# Recognizing a mixed polar and hydrophobic surface on SarZ

The helices of the HTH-type transcriptional regulator SarZ present aromatic and aliphatic side chains among amides and charges. A binder must cover the nonpolar groups without leaving their polar neighbors deprived of both water and partners.

Target sequence: MSCEKVYYSDLFKKIANGQKAMLNHGVAQNDITYVQSLVLLFLNNMRCQFGSDHEVSQKDVEDYLLLKGSTVTRLLSRMEESELIQRVRSQKDCRSNYLVMTEKGESFVPVFYQVLDNVEQLMTDGFSQEEKETLMTLLQRVLKNIINAEITGSKIPISTKKQI

Starting minibinder, 78 residues: FPEFRDAIGPGVSRRKLQRLAYLAMFYAMLILANNPDNPESREIARELAEMAEFLAERVPVSEEFKKSAALARELLAQ

Folding the sequences together gives this model.
Amino acid sequence: MSCEKVYYSDLFKKIANGQKAMLNHGVAQNDITYVQSLVLLFLNNMRCQFGSDHEVSQKDVEDYLLLKGSTVTRLLSRMEESELIQRVRSQKDCRSNYLVMTEKGESFVPVFYQVLDNVEQLMTDGFSQEEKETLMTLLQRVLKNIINAEITGSKIPISTKKQI
Amino acid sequence: FPEFRDAIGPGVSRRKLQRLAYLAMFYAMLILANNPDNPESREIARELAEMAEFLAERVPVSEEFKKSAALARELLAQ
Repeated sequence: MSCEKVYYSDLFKKIANGQKAMLNHGVAQNDITYVQSLVLLFLNNMRCQFGSDHEVSQKDVEDYLLLKGSTVTRLLSRMEESELIQRVRSQKDCRSNYLVMTEKGESFVPVFYQVLDNVEQLMTDGFSQEEKETLMTLLQRVLKNIINAEITGSKIPISTKKQI
Repeated sequence: FPEFRDAIGPGVSRRKLQRLAYLAMFYAMLILANNPDNPESREIARELAEMAEFLAERVPVSEEFKKSAALARELLAQ
């Protein structure tokens, strides 16, 4: 009889849930959630990097969050109701809409960065600087592998995982 | 990144490739802004930027994307 193996996926799920709870607590007094804050950060950074004329769609948010379209639809609708974002008709394709932060939404970006800094300091308490850098690069490598799988259309096949 | 150049998935639409080009460049620039001196992070950013530019040869991209790609190449050459 052997002990049950701990998979990376189990650790990532537990870490993600714990981090989400801490971040939600940290932003709660501002009437926003962690996931809403991630969308605001994404919109801000995409505008900063690619310019105000770059149109960010719901599909871009789905790819960024790696969430189902129906989940993102509900998320964005709640953000609209809270006046954090609005949908605007595309100038490049009049049958589609894109997402724009409101001034209210923009005001939360610096608040969320402060919360992120606090939570990440708590999560890495007792780490050396070298350990923090190693963790960051390993996570960046995992992220790159996931993006590559999205581009190539290679899903990690559940069935091929069981071949050997 | 030879496998990528030869193997864009048959089920991946051109619109999804465009979104992934921007996302890959977004992460490349984010890494270079936050971890500019870490050699492993720089290599990861290089791979992401190369993915993004490969896709940009096949889908429309903005002038701001092209400026970001040029900046990434400059930062990675340092």

Nothing here has been assayed; all structures and effects on binding are computed predictions. Each mutant is made from the baseline, the best binder so far, and only improvements are carried forward.

## L17E

With L17E installed, the binder is predicted to be inferior. Leu17, in binder helix 1, only grazes target Ile151, and glutamate finds no lasting partner. Backbone hydrogen bonds from binder Gly9 to target Ile151 and binder Phe26 to target Gln49 disappear, suggesting an indirect cost.

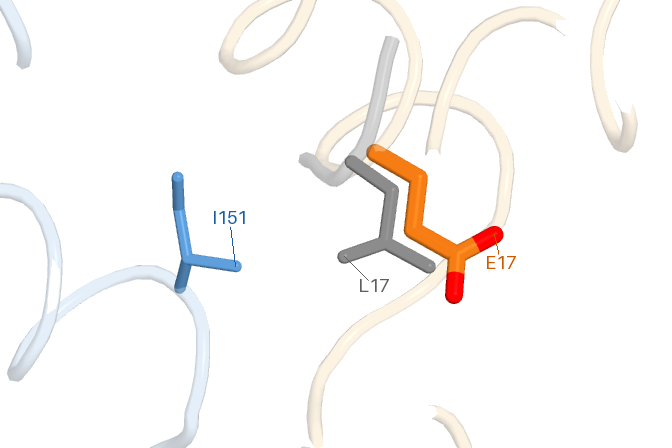
L17E beside target Ile151, with the old side chain gray, the new one orange and the target blue. Throughout, dashed lines are the polar contacts of just the one model drawn; the text counts only contacts that most of the models share.

## Y22I+F26L

Y22I+F26L does essentially nothing to predicted binding. In helix 1, Ile22 keeps target Phe50 and His54 and adds Met46. Leu26 keeps target Phe42, Asn45 and Met46, exchanging a backbone hydrogen bond to Gln49 for packing against Gln49 and Phe50. Aliphatic groups apparently suffice in this pose.

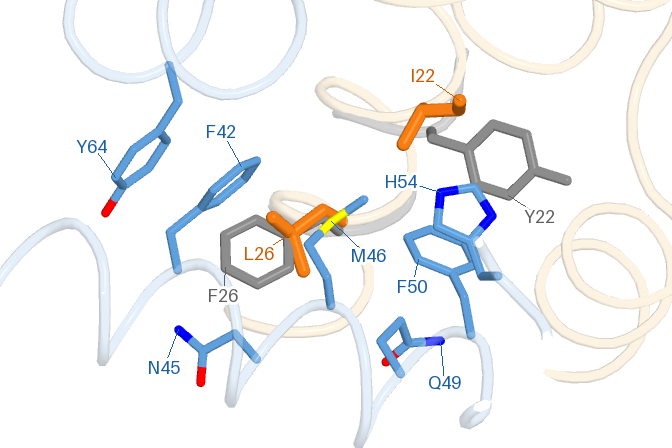
Y22I+F26L with target Phe42, Met46, Phe50 and His54.

## F1Y+R19M

After F1Y+R19M, the binder is expected to bind as before. Loop position 1 makes no stable contact either way. In helix 1, Arg19 lies against target Lys59 and Asp60 and pairs with Asp63, whereas methionine merely rests on Asp63. The salt bridge appears dispensable.

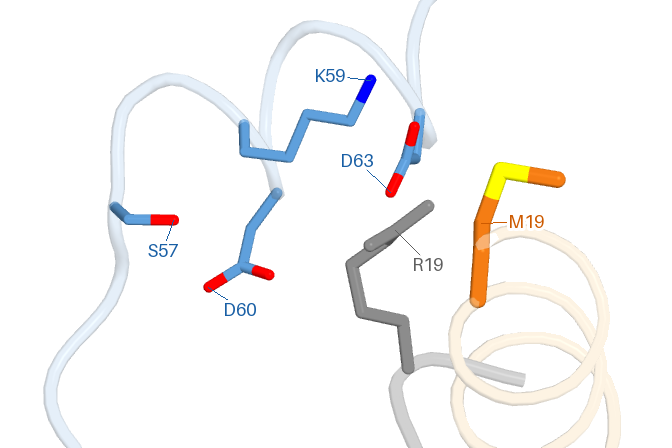
R19M with target Lys59, Asp60 and Asp63.

## Y22L+E64S

The modelled interface of Y22L+E64S is better, and this mutant becomes the baseline. The pose shifts, moving residue 22 from target Phe50 and His54 to Asp63. In helix 3, Ser64 replaces glutamate's contact with target Phe50 by hydrogen bonds to His54 and Asp60. A neutral hydroxyl plausibly suits that acidic neighbor, although neither substitution is tested alone.

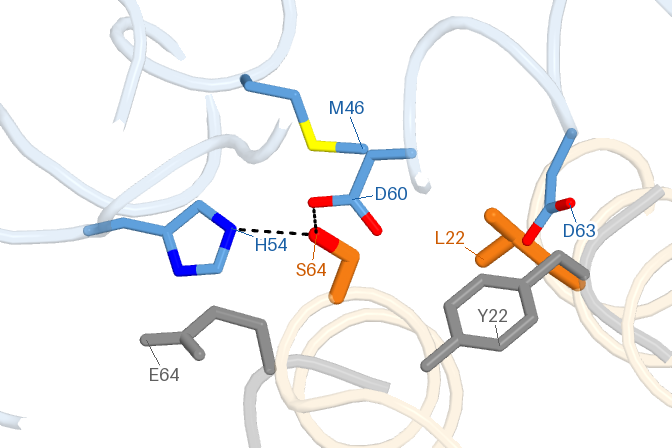
Y22L+E64S with target His54, Asp60 and Asp63, the old binder laid onto the new pose.

## L20F+E47L

L20F+E47L maintains predicted affinity. In helix 1, Phe20 keeps target Glu150 and trades Ile151 for Leu66 and Ile147. In helix 2, Leu47 still lies against target Lys144 but cannot form glutamate's salt bridge. The effects may be small or may cancel.

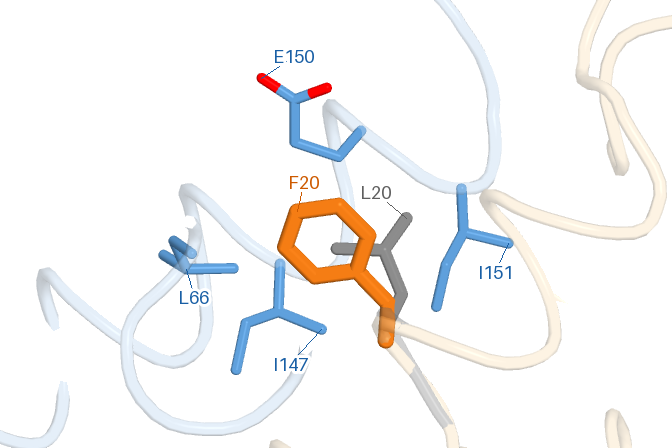
L20F with target Leu66, Ile147, Glu150 and Ile151.

## L22F

L22F yields a binder predicted to be superior, and it is kept. Leucine touches only target Asp63, while phenylalanine also reaches Phe42 and Tyr64. The larger ring probably gains by covering this aromatic patch.

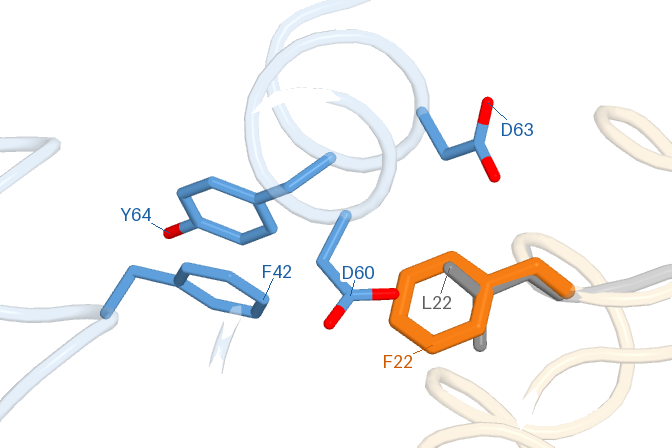
L22F with target Phe42, Asp63 and Tyr64.

## Y27L+I31S+E47D

Y27L+I31S+E47D greatly reduces predicted binding. In helix 1, Leu27 retains target Leu143 and adds Gln140, while Ser31 hydrogen-bonds to that glutamine in place of isoleucine's packing. Binder Asp47 keeps the salt bridge to target Lys144 but no longer packs against it, and neither does binder Ile44. Shrinking three side chains may loosen the fit, though their shares cannot be separated.

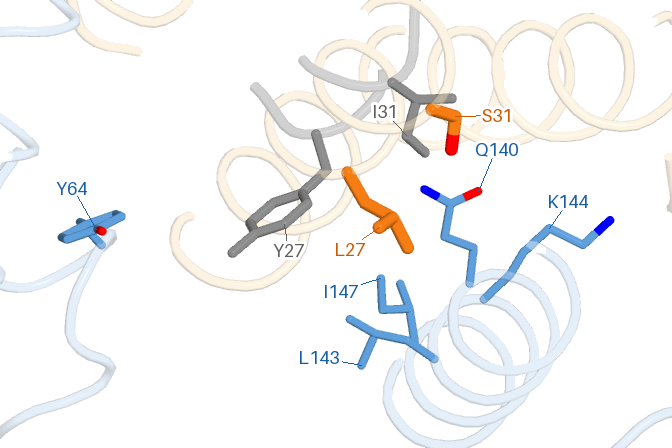
Y27L and I31S with target Gln140, Leu143 and Lys144.

## A7G

After A7G, the binder is expected to bind more tightly, and glycine joins the baseline. Either loop residue only brushes target Ile151 and Thr152. However, binder Pro2 and Phe4 gain backbone hydrogen bonds to target Asn148, and the proline settles on target Thr152. Glycine's conformational freedom may let the N-terminal loop lie against the target.

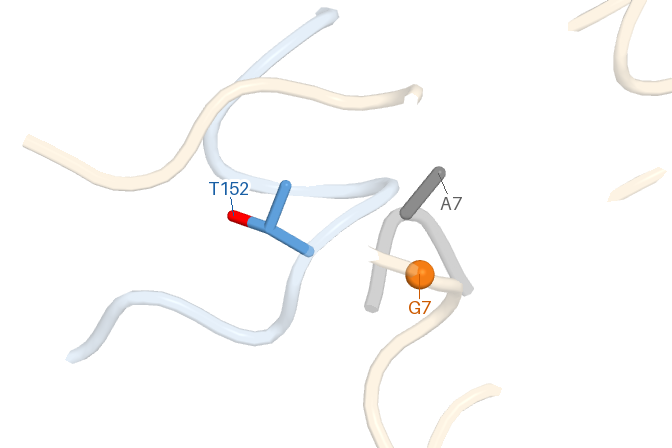
A7G beside target Thr152.

## R19I+L71T

The modelled interface of R19I+L71T roughly equals the baseline's. Arg19 by now pairs with target Glu62 and Asp63 and hydrogen-bonds to the Leu67 backbone; isoleucine scarcely reaches Asp63 and Leu66. In helix 3, Thr71 gives up most of leucine's contact with target Gln49 and Phe50. The contacts do not explain this tolerance.

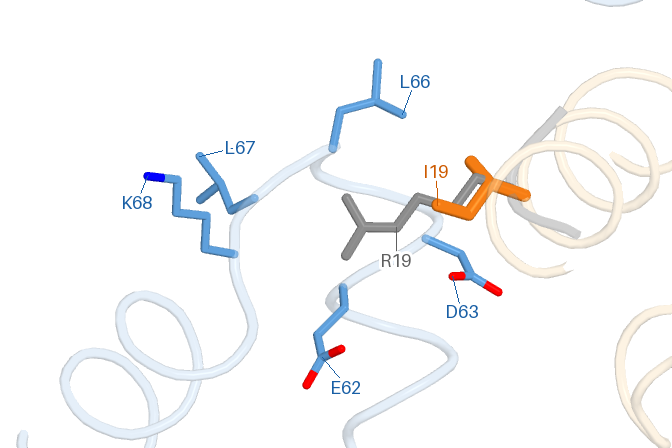
R19I with target Glu62, Asp63, Leu66 and Leu67.

## L48Q

L48Q sharply worsens predicted affinity. Both side chains, on helix 2, lie against target Lys144, but binder Pro2 and Phe4 lose their bonds to target Asn148. An amide in a nonpolar position may disturb the packing that supports the N-terminal loop.

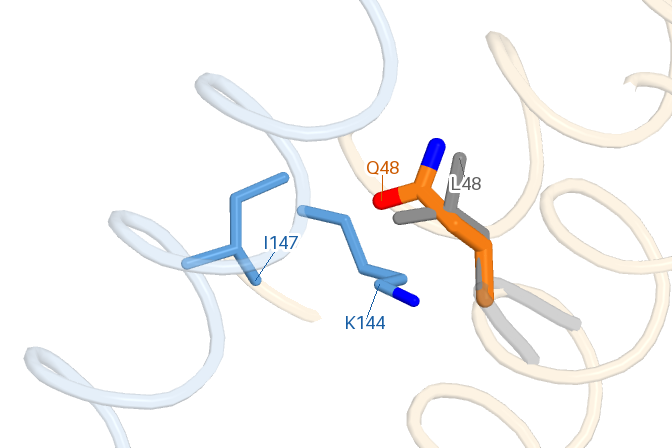
L48Q with target Lys144 and Ile147.

## S41Q

With S41Q in helix 2, the binder is predicted to be equivalent. Serine hydrogen-bonds to target Gln140; the longer glutamine lies along Gln140 and bonds to Thr137. Binder Glu40 loses its salt bridge to target Arg141, in what seems an even exchange.

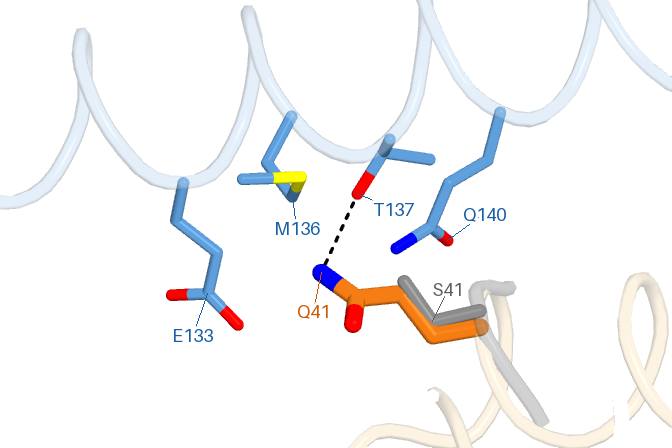
S41Q with target Thr137 and Gln140.

## I31M+L55K

I31M+L55K reduces predicted binding severely. Met31 preserves the contact with target Gln140, and Lys55, in helix 2, keeps target Ile151 and adds Thr152. Binder Pro2 loses that same threonine, and the loop's bonds to target Asn148 break. Lysine may displace the loop, but methionine could also contribute.

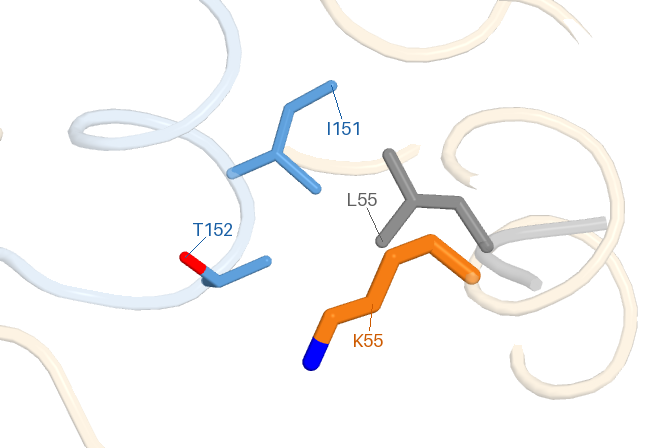
L55K with target Ile151 and Thr152.

## V12E+K16G+S64T

After V12E+K16G+S64T, the binder is expected to bind more loosely. Loop residue 12 moves its glancing contact from target Glu150, Ile151 and Gly153 to Ser154. Gly16 abandons target Glu150 and may destabilize helix 1, while Thr64 preserves the hydrogen bonds to target His54 and Asp60. The pose shifts and the N-terminal loop releases target Asn148; no single cause is isolated.

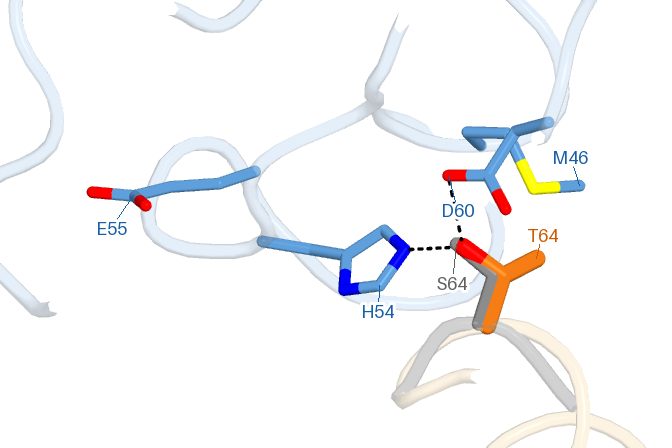
S64T with target His54 and Asp60.

## F26K

The modelled interface of F26K is far worse than the baseline's. Lysine keeps target Tyr64 and bonds to its backbone, but loses the ring's contacts with Phe42 and Met46. Binder Arg19 also loses its salt bridges. Placing a charge in a nonpolar patch is the probable penalty.

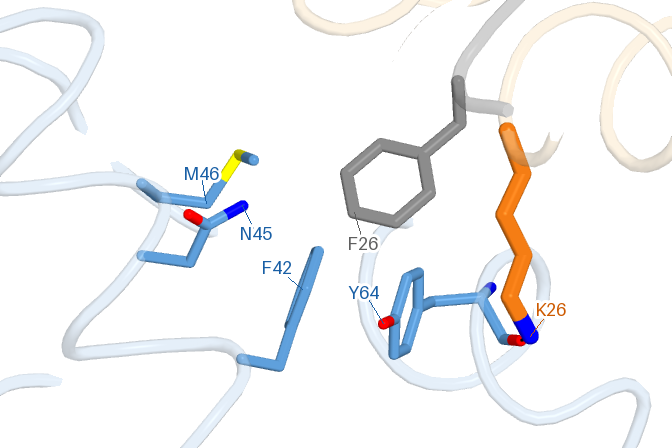
F26K with target Phe42, Met46 and Tyr64.

## L55F

L55F worsens predicted affinity. The ring touches target Ile151 as leucine does. Binder Val12 and Leu17 gain contact with that isoleucine, but binder Phe4 loses it, and binder Met29 leaves target Phe50. The added bulk may crowd the N-terminal loop.

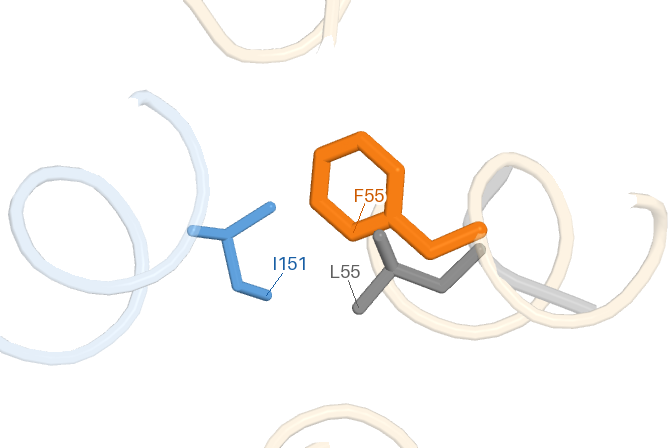
L55F beside target Ile151.

## I8V

I8V gives a binder predicted to match the baseline. Both loop residues only skim target Ile151, so the missing carbon probably matters little. Binder Leu71 loses target Gln49 without evident cost.

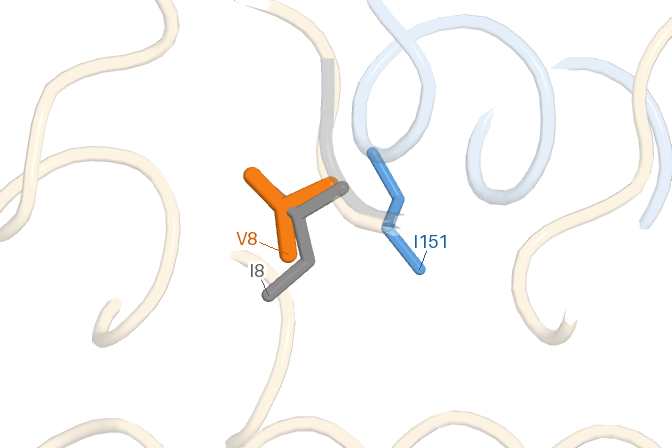
I8V beside target Ile151.

## F26Y+N35F+F65T

F26Y+N35F+F65T improves predicted binding and is kept. Tyr26 retains target Phe42, Met46 and Tyr64 and adds a hydrogen bond to Asn45. Loop residue 35, previously unengaged, now sets a ring against target Met136. Residue 65, in helix 3, has no stable contact before or after. Either new interaction could help, but their contributions are unresolved.

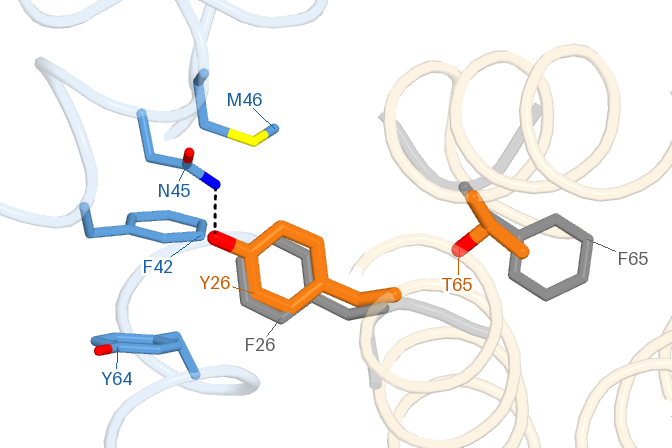
F26Y and F65T with target Phe42, Asn45, Met46 and Tyr64.

## What SarZ asks of a binder

The best design carries A7G+Y22F+F26Y+N35F+E64S+F65T. It is predicted to be far better than the start, with a confidently modelled interface.

Final sequence: FPEFRDGIGPGVSRRKLQRLAFLAMYYAMLILANFPDNPESREIARELAEMAEFLAERVPVSESTKKSAALARELLAQ

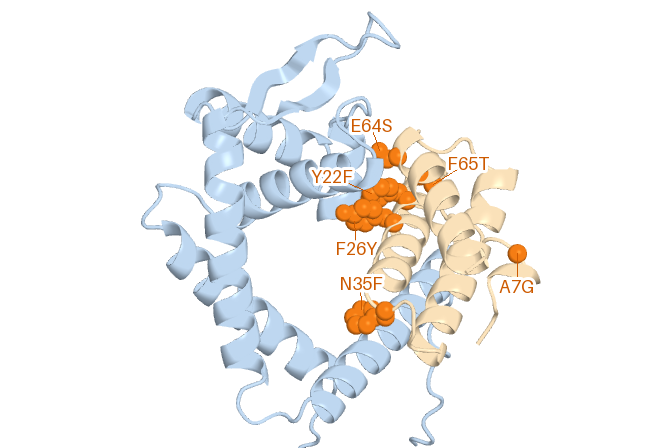
The final complex, with the target pale blue, the binder pale orange and side chains that differ from the start as orange spheres.

The predictions favor aromatic rings at binder positions 22 and 26, which together cover target Phe42, Met46 and Tyr64. Phenylalanine outperforms leucine at 22, and tyrosine at 26 also reaches target Asn45. A small hydroxyl at 64, facing target His54 and Asp60, and a ring at 35, facing target Met136, each belong to a favored combination.

Along the target helix running from Gln140 to Thr152, the predictions favor keeping substantial side chains at binder positions 27 and 31, and leucines at 48 and 55. They also favor glycine at 7, which appears to let the binder's N-terminal backbone bond to target Asn148. Every mutant that loses those bonds fares worse.

The salt bridges from binder positions 19 and 47 seem negotiable. The changes to avoid are lysine at 26, glutamate at 17, glutamine at 48, bulk or possibly charge at 55, and shortening 27, 31 and 47 together.